Changing a minibinder against ApaG, one mutant at a time

A tyrosine on a short helix marks this site on the protein ApaG, next to a stretch of β-sheet. The starting minibinder lays its second helix across both and reaches further strands with its C-terminal proline.

Target: MVTEITEGVKVSVEAVYQPEYSNPENEHFMFAYKITIENMGNYSVQLLRRHWFIFDSTGTHREVEGEGVVGQQPIIAPGQQYEYVSGCNLKSDMGSMAGSYQMLKEIDGSLFDVAIPKFNLMPDHKLN

Starting binder: QKELEKLFKEVEEKMKKYFPKEEAESLIQEIRFYLAIELANSNSKHSHSSVAELRFLAFLKEYKKYIEKGDIEGLEKALEEYFPP

Predicted structure:
């Protein structure tokens, strides 16, 4: 699990290889990740957009940007958290993800970016 | 839920009919992964289960036409479009 705090917003990520849903012979490697976003600040924030940088050890870089997460733009009140699960496929069994969320501060309508800490995508036996 | 399982079963049968066995099985496992993700988020307090089910049903209906044409690249692009990271 990796964690980073940006302007009072804590982002924690736990990623797990999914062998049941993967097929290495066809270069399909599936990873699930759970993200917990905790607002430790004094203002409600709304997650508006996400931006991902995805590295696959094949040498491929992917960039994904879009509105919300899992079809939602959650508003996270002070002291509350939002948790979701999503997934990423790779063509190899090694890579990484990193990125940011664009947040809206409720109190003044200003925008700020919250870092998503870089995390590795690999099977558990390679973590050692 | 009954309707989703029936449609998913229909998609599985069509994939096995129109694609090489190994590729069909790999794509079926990938679709099952995304279903598991949608269901995991549906069981949370965020209350988006009906939206997630409707999205998945719409995807399965559209995915079926790519299968009938044998369009693997179209299938992979459709998966990325409906279920981005």
């Amino acid at each position: 699990m990796v964690t980073e705090i940006t302007e009072g917003v804590k982002v924690s990520v736990e990623a797990v290889y999914q062998p049941e849903y993967s097929n290495p012979e066809n270069e399909h490697f599936m990873f699930a990740y759970k993200i917990t976003i905790e607002n430790m600040g004094n203002y409600s924030v709304q997650l508006l957009r996400r931006h991902w940088f995805i590295f696959d050890s094949t040498g491929t870089h992917r960039e994904v940007e879009g509105e919300g997460v899992v079809g939602q733009q959650p508003i996270i009140a002070p002291g509350q958290q939002y948790e979701y699960v999503s997934g990423c496929n790779l063509k190899s069994d090694m890579g990484s993800m990193a990125g940011s969320y664009q947040m809206l501060k409720e109190i003044d309508g200003s925008l700020f970016d919250v870092a998503i800490p870089k995390f590795n995508l690999m099977p558990d036996h390679k973590l050692n | 839920q009954k309707e989703l399982e029936k449609l998913f079963k229909e998609v599985e049968e069509k994939m096995k009919k129109y694609f090489p066995k190994e590729e069909a099985e790999s794509l079926i496992q990938e679709i099952r992964f995304y279903l598991a993700i949608e269901l995991a988020n549906s069981n949370s307090k965020h209350s988006h289960s009906s939206v997630a089910e409707l999205r998945f049903l719409a995807f399965l209906k559209e995915y079926k036409k790519y299968i009938e044409k044998g369009d693997i690249e179209g299938l992979e692009k459709a998966l990325e479009e409906y279920f981005p990271p």

All structures here are computed, and the effect of each change is inferred from those models, not measured. Each mutant is built on, and compared with, the template, meaning the best design so far.

1. E30D and F33E alter the middle of the binder's second helix, where E30 touches target M30 and F33 nestles among target Q18, Y21, M30, F31, A32 and G87. This mutant is predicted to bind far less avidly than the template, which stays. No reliable complex emerges. A charge in that largely nonpolar patch is a likely cause, though E30D may contribute.

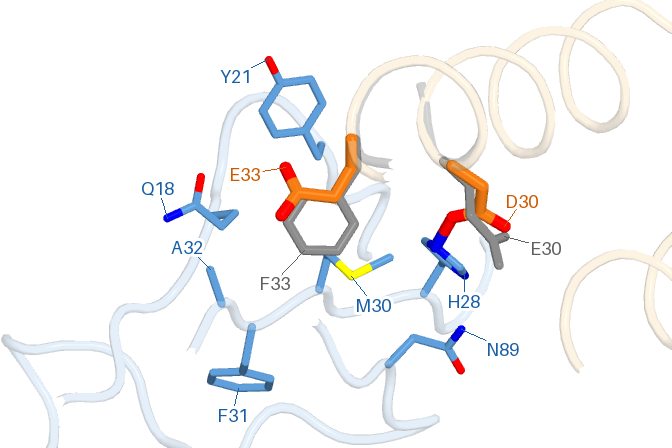
F33E and E30D near target Y21, M30, F31 and A32, with old side chains gray, new ones orange and target residues blue. The close-ups each come from a single predicted structure, whose polar contacts are dashed; the text counts only contacts that most of the models share.

2. E30Q removes the charge beside target M30, and K45H replaces a lysine with no lasting contact. With these changes, the models suggest, the binder may well bind more avidly, and it becomes the template. Binder Q30 hydrogen-bonds to target H28 and N89, binder H45 rests on and hydrogen-bonds to target Y82, and binder E76 gains a bond to target H28. Either change could be responsible.

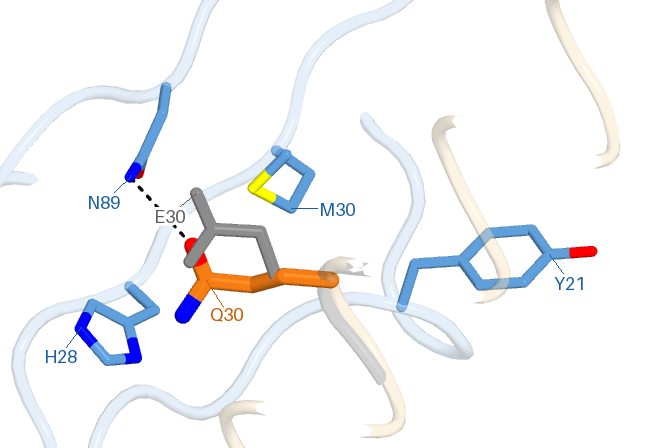
E30Q with target H28, M30 and N89.

3. I37Y replaces an isoleucine lying against target V85 and S86, while P84V replaces a proline that grazes target R50, V64 and S86. The predicted outcome for target engagement is a large loss, and the template stays. The model cannot place the binder with confidence. Tyrosine may be too bulky against the strand, or the tail may need proline's stiffness.

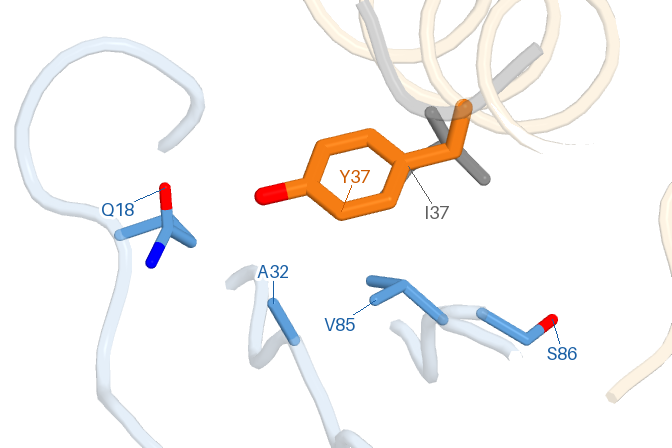
I37Y with target A32, V85 and S86.

4. S26L replaces a serine that touches target N23 and N26 and hydrogen-bonds to target H28. N41F replaces an asparagine that touches target V70 and V85 and bonds to the V85 backbone. The mutant is expected to bind less avidly and is set aside. Neither new side chain can hydrogen-bond, which may be the cost: leucine keeps the same neighbors, while phenylalanine only brushes target E83.

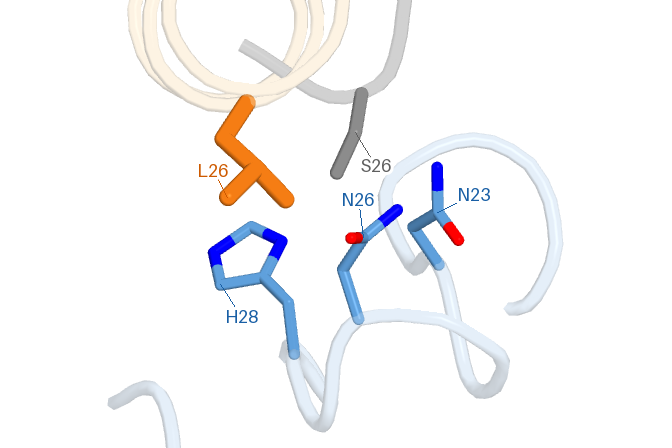
S26L with target N23, N26 and H28.

5. S26N and N41V revisit those hydrogen-bonding positions, and Q29Y replaces a glutamine resting on target Y21. In the models, this binder may well hold the target less avidly, so the template stays. Binder Y29 spreads over target Y21, S22, N23 and H28, but binder V41 loses touch, and the new asparagine bonds to the backbone of target N26 instead of H28. Broader packing apparently does not offset the lost bonds.

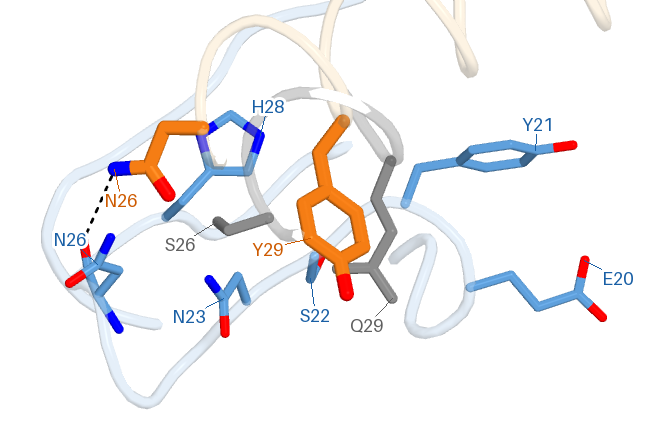
Q29Y and S26N with target Y21, S22, N23, N26 and H28.

6. I37T and N41R change both binder residues that lie against target V85. The computed outcome is a large loss of engagement, and neither is kept. Arginine retains the backbone bond, but threonine hardly reaches V85, and binder H45 no longer packs against target Y82. Poorer nonpolar cover of the strand is one plausible reason.

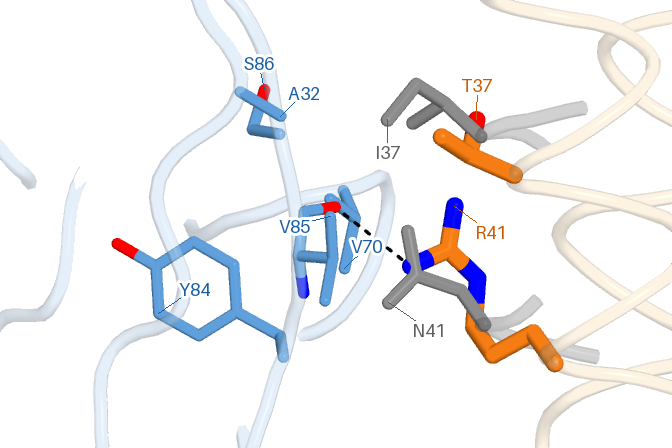
N41R and I37T with target V70, V85 and S86.

7. E22T removes a binder glutamate near the like-charged target E25, and P84Y replaces the lightly touching proline. This mutant should, by prediction, bind less avidly than the template, which stays. Threonine makes a backbone hydrogen bond with target N26, and tyrosine settles on target V64, while binder P85 shifts from V64 toward target C88 and M97. That displacement may outweigh any relief from repulsion.

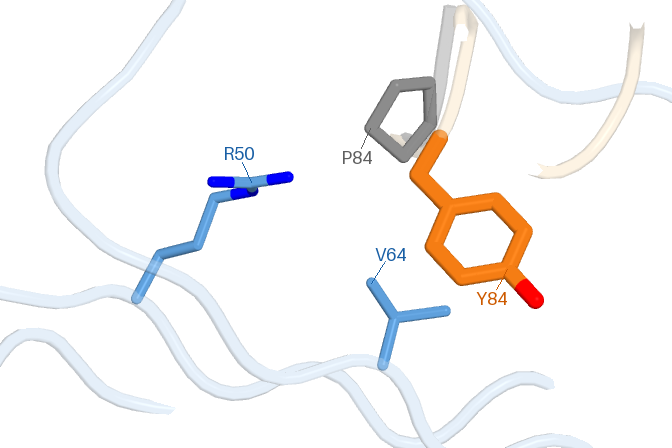
P84Y with target R50 and V64.

8. S26D, N41F and H45K replace the binder's hydrogen-bond partners for target H28, V85 and Y82, respectively. With them, the modelled binder may well bind less avidly, and they are dropped. Aspartate bonds to target N23, N26 and H28, and phenylalanine lies on target V70 and Y84, but lysine merely skims target E83. Losing the V85 and Y82 bonds probably costs more than the aspartate adds.

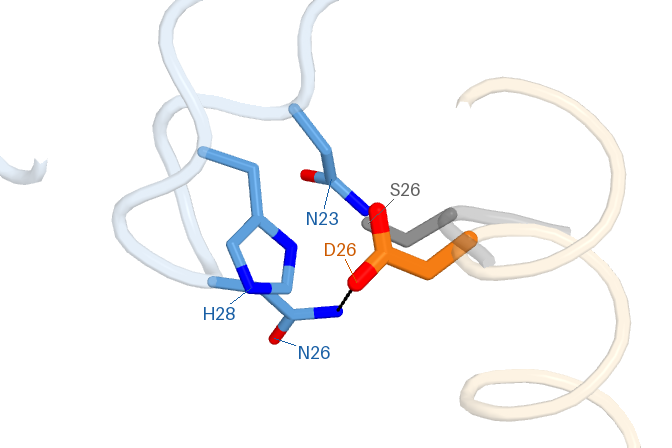
S26D with target N23, N26 and H28.

9. Q30E reverts the glutamine bonded to target H28 and N89, and R32N shortens a residue lying on target Y21. The predicted outcome for engagement is essentially no change, so the template stays. Glutamate keeps only the contact with target M30, and asparagine still reaches Y21. The glutamine's bonds thus seem dispensable, hinting that K45H mattered more in mutant 2, unless R32N compensates here.

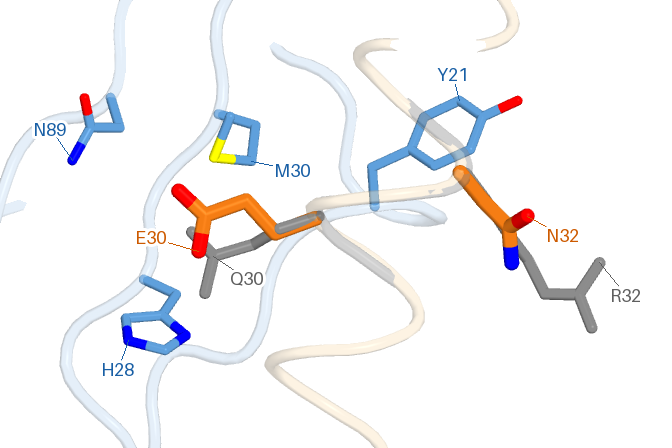
Q30E and R32N with target Y21, H28, M30 and N89.

10. Y34F removes the hydroxyl from a tyrosine touching target M30, and N41H replaces the asparagine bonded to target V85. The mutant is predicted to bind far less avidly and is discarded. Both new residues keep the old contacts, although binder H45 loses its packing on target Y82. The contacts do not explain so large a drop.

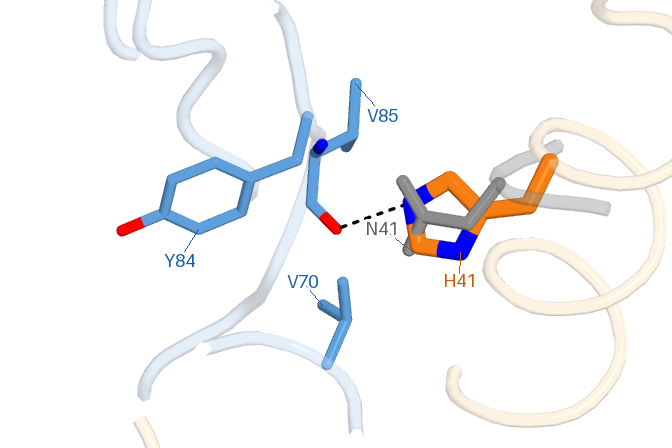
N41H with target V70, Y84 and V85.

11. L27F replaces a leucine with no stable contact, R32Y an arginine on target Y21, and E76D a fourth-helix glutamate bonded to target H28. With this trio, the binder may well bind more avidly in the models, and it becomes the template. Binder F27 meets target H28, binder Y32 lies on target Y21, and binder D76 forms a salt bridge with target K91. Ring-to-ring packing and charge pairing could both help.

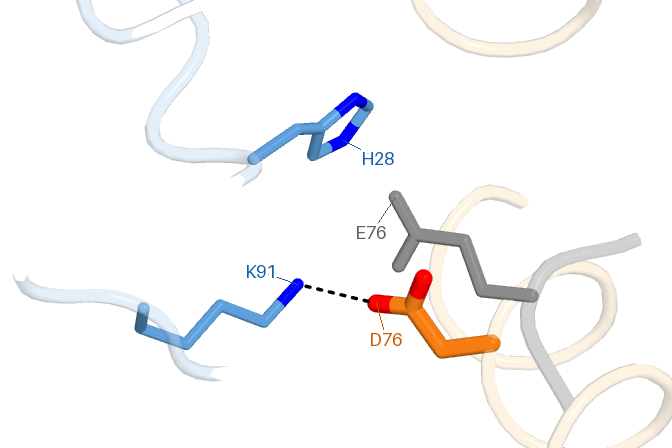
E76D with target H28 and K91.

12. S44I and H46G change the end of the second helix and the following loop, where neither old residue holds a contact. The expected outcome for engagement is an improvement, and both are carried forward. Isoleucine packs against target E83, and binder A36 now meets target Y21. Glycine touches nothing but might ease the turn out of the helix; the two effects cannot be separated.

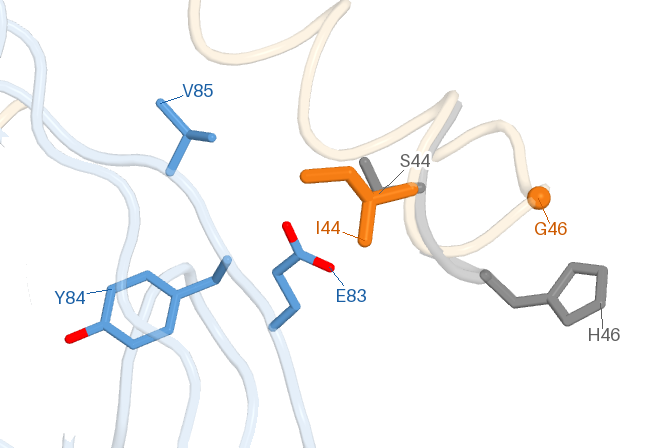
S44I and H46G with target E83, Y84 and V85.

13. E23D shortens a glutamate grazing target N26, N41R replaces the asparagine on target V85, and P84D replaces the proline near target R50. This mutant is computed to bind far less avidly than the template, which stays. Binder D23 bonds to target N26, R41 bonds to target V85 and S86, and binder D84 pairs with target R50. Yet binder I37 leaves V85, recalling mutant 6, so arginine may disturb the packing there.

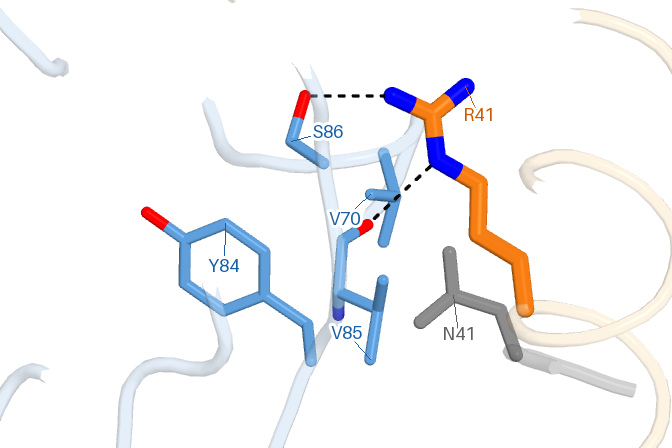
N41R with target V70, V85 and S86.

14. S26N replaces the serine bonded to target H28, and P85I replaces the terminal proline, which lies on target I54 and V64 and bonds through its backbone to target R50. With both, the predicted binder may well bind less avidly, so neither is kept. Isoleucine retains the R50 bond and touches target W52, I54 and C88. Target H28, however, loses its bonds to binder positions 26 and 30 and its contact with F27, a possible cause.

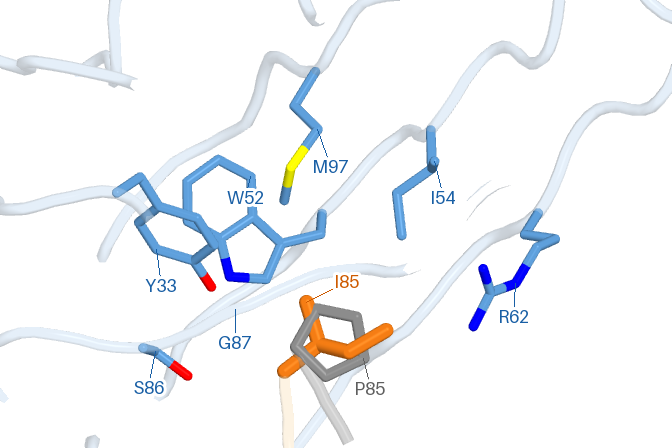
P85I with target W52, I54 and M97.

15. S26N and P85I return, replacing the same partners of target H28 and I54, along with S47I at a loop serine that makes no persistent contact. The modelled outcome is again a loss of engagement, and the template stays. Binder I47 scarcely reaches target Q72, and the same H28 contacts disappear, so S47I seems to offer no rescue.

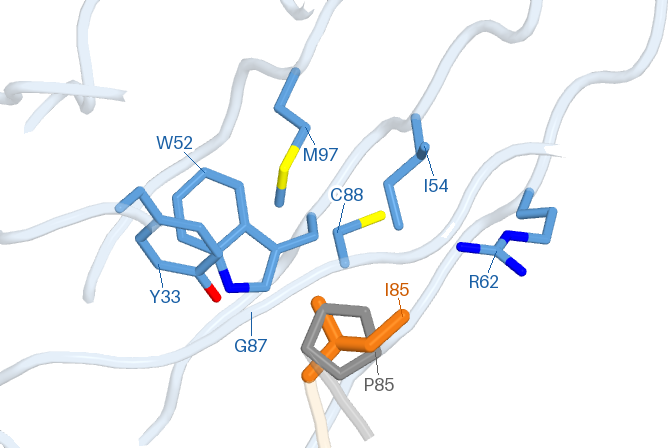
P85I with target W52, I54 and C88.

16. F33L shrinks the ring set among target Q18, Y21 and M30 through A32, and S47I again replaces the loop serine. The mutant is expected to bind much as the template does, so it is not adopted. Leucine keeps target Q18, Y21 and M30 but gives up F31, A32 and G87, while I47 only grazes target Q72. Together with mutant 1, this suggests that nonpolar character matters more than aromaticity here.

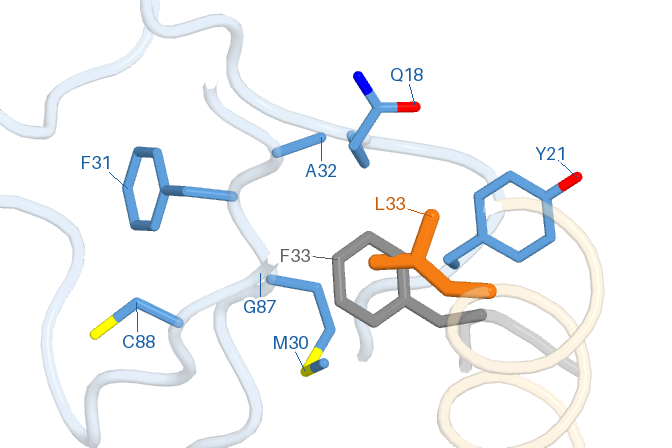
F33L with target Q18, Y21, M30, F31 and A32.

17. Q29Y replaces the glutamine on target Y21, and P84N the proline skimming target R50 and V64. With these, the binder may well bind less avidly by prediction, and the template stays. Tyrosine still touches Y21, though binder A36 no longer does, and asparagine bonds to R50 and packs against V64. Binder P85 moves toward target C88 and M97, as in mutant 7, perhaps reflecting an unfavorable tail arrangement.

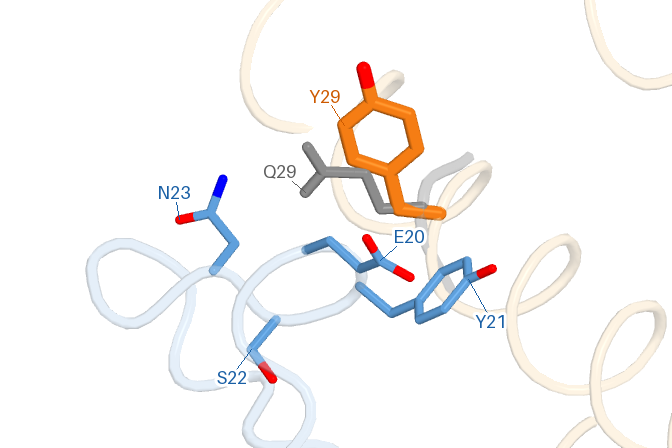
Q29Y with target Y21, S22 and N23.

The best design is mutant 12, carrying L27F, E30Q, R32Y, S44I, K45H, H46G and E76D. Its interface is modelled with confidence, and it is predicted to bind far better than the starting binder.

Final binder: QKELEKLFKEVEEKMKKYFPKEEAESFIQQIYFYLAIELANSNIHGSHSSVAELRFLAFLKEYKKYIEKGDIEGLDKALEEYFPP

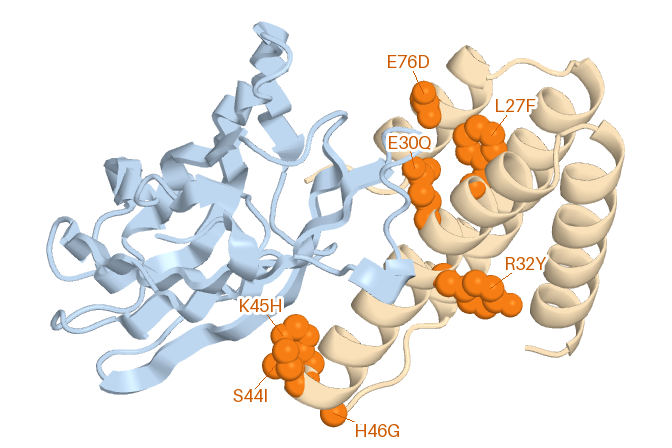
The final complex, with the target pale blue, the binder pale orange and side chains that differ from the start as orange spheres.

For this target, the predictions favor a helix with a nonpolar center. Binder position 33 takes phenylalanine or leucine against target Y21 and M30, with Y34 alongside and I37 covering target V85 and S86. Aromatics at binder positions 27 and 32 appear to suit target H28 and Y21. Toward the ends, the models prefer binder S26 bonded to target H28, N41 to the target V85 backbone and H45 to target Y82, with I44 on target E83. Binder D76 and E80 pair with target K91 and R62, and binder P85 rests on target I54 and V64.

The predictions argue against a charge at binder position 33 and against replacing S26, I37, N41 or either terminal proline, although these changes always came with others, so individual blame is uncertain. Extra contacts alone are a poor guide, since several mutants gain them and are still predicted to bind less well.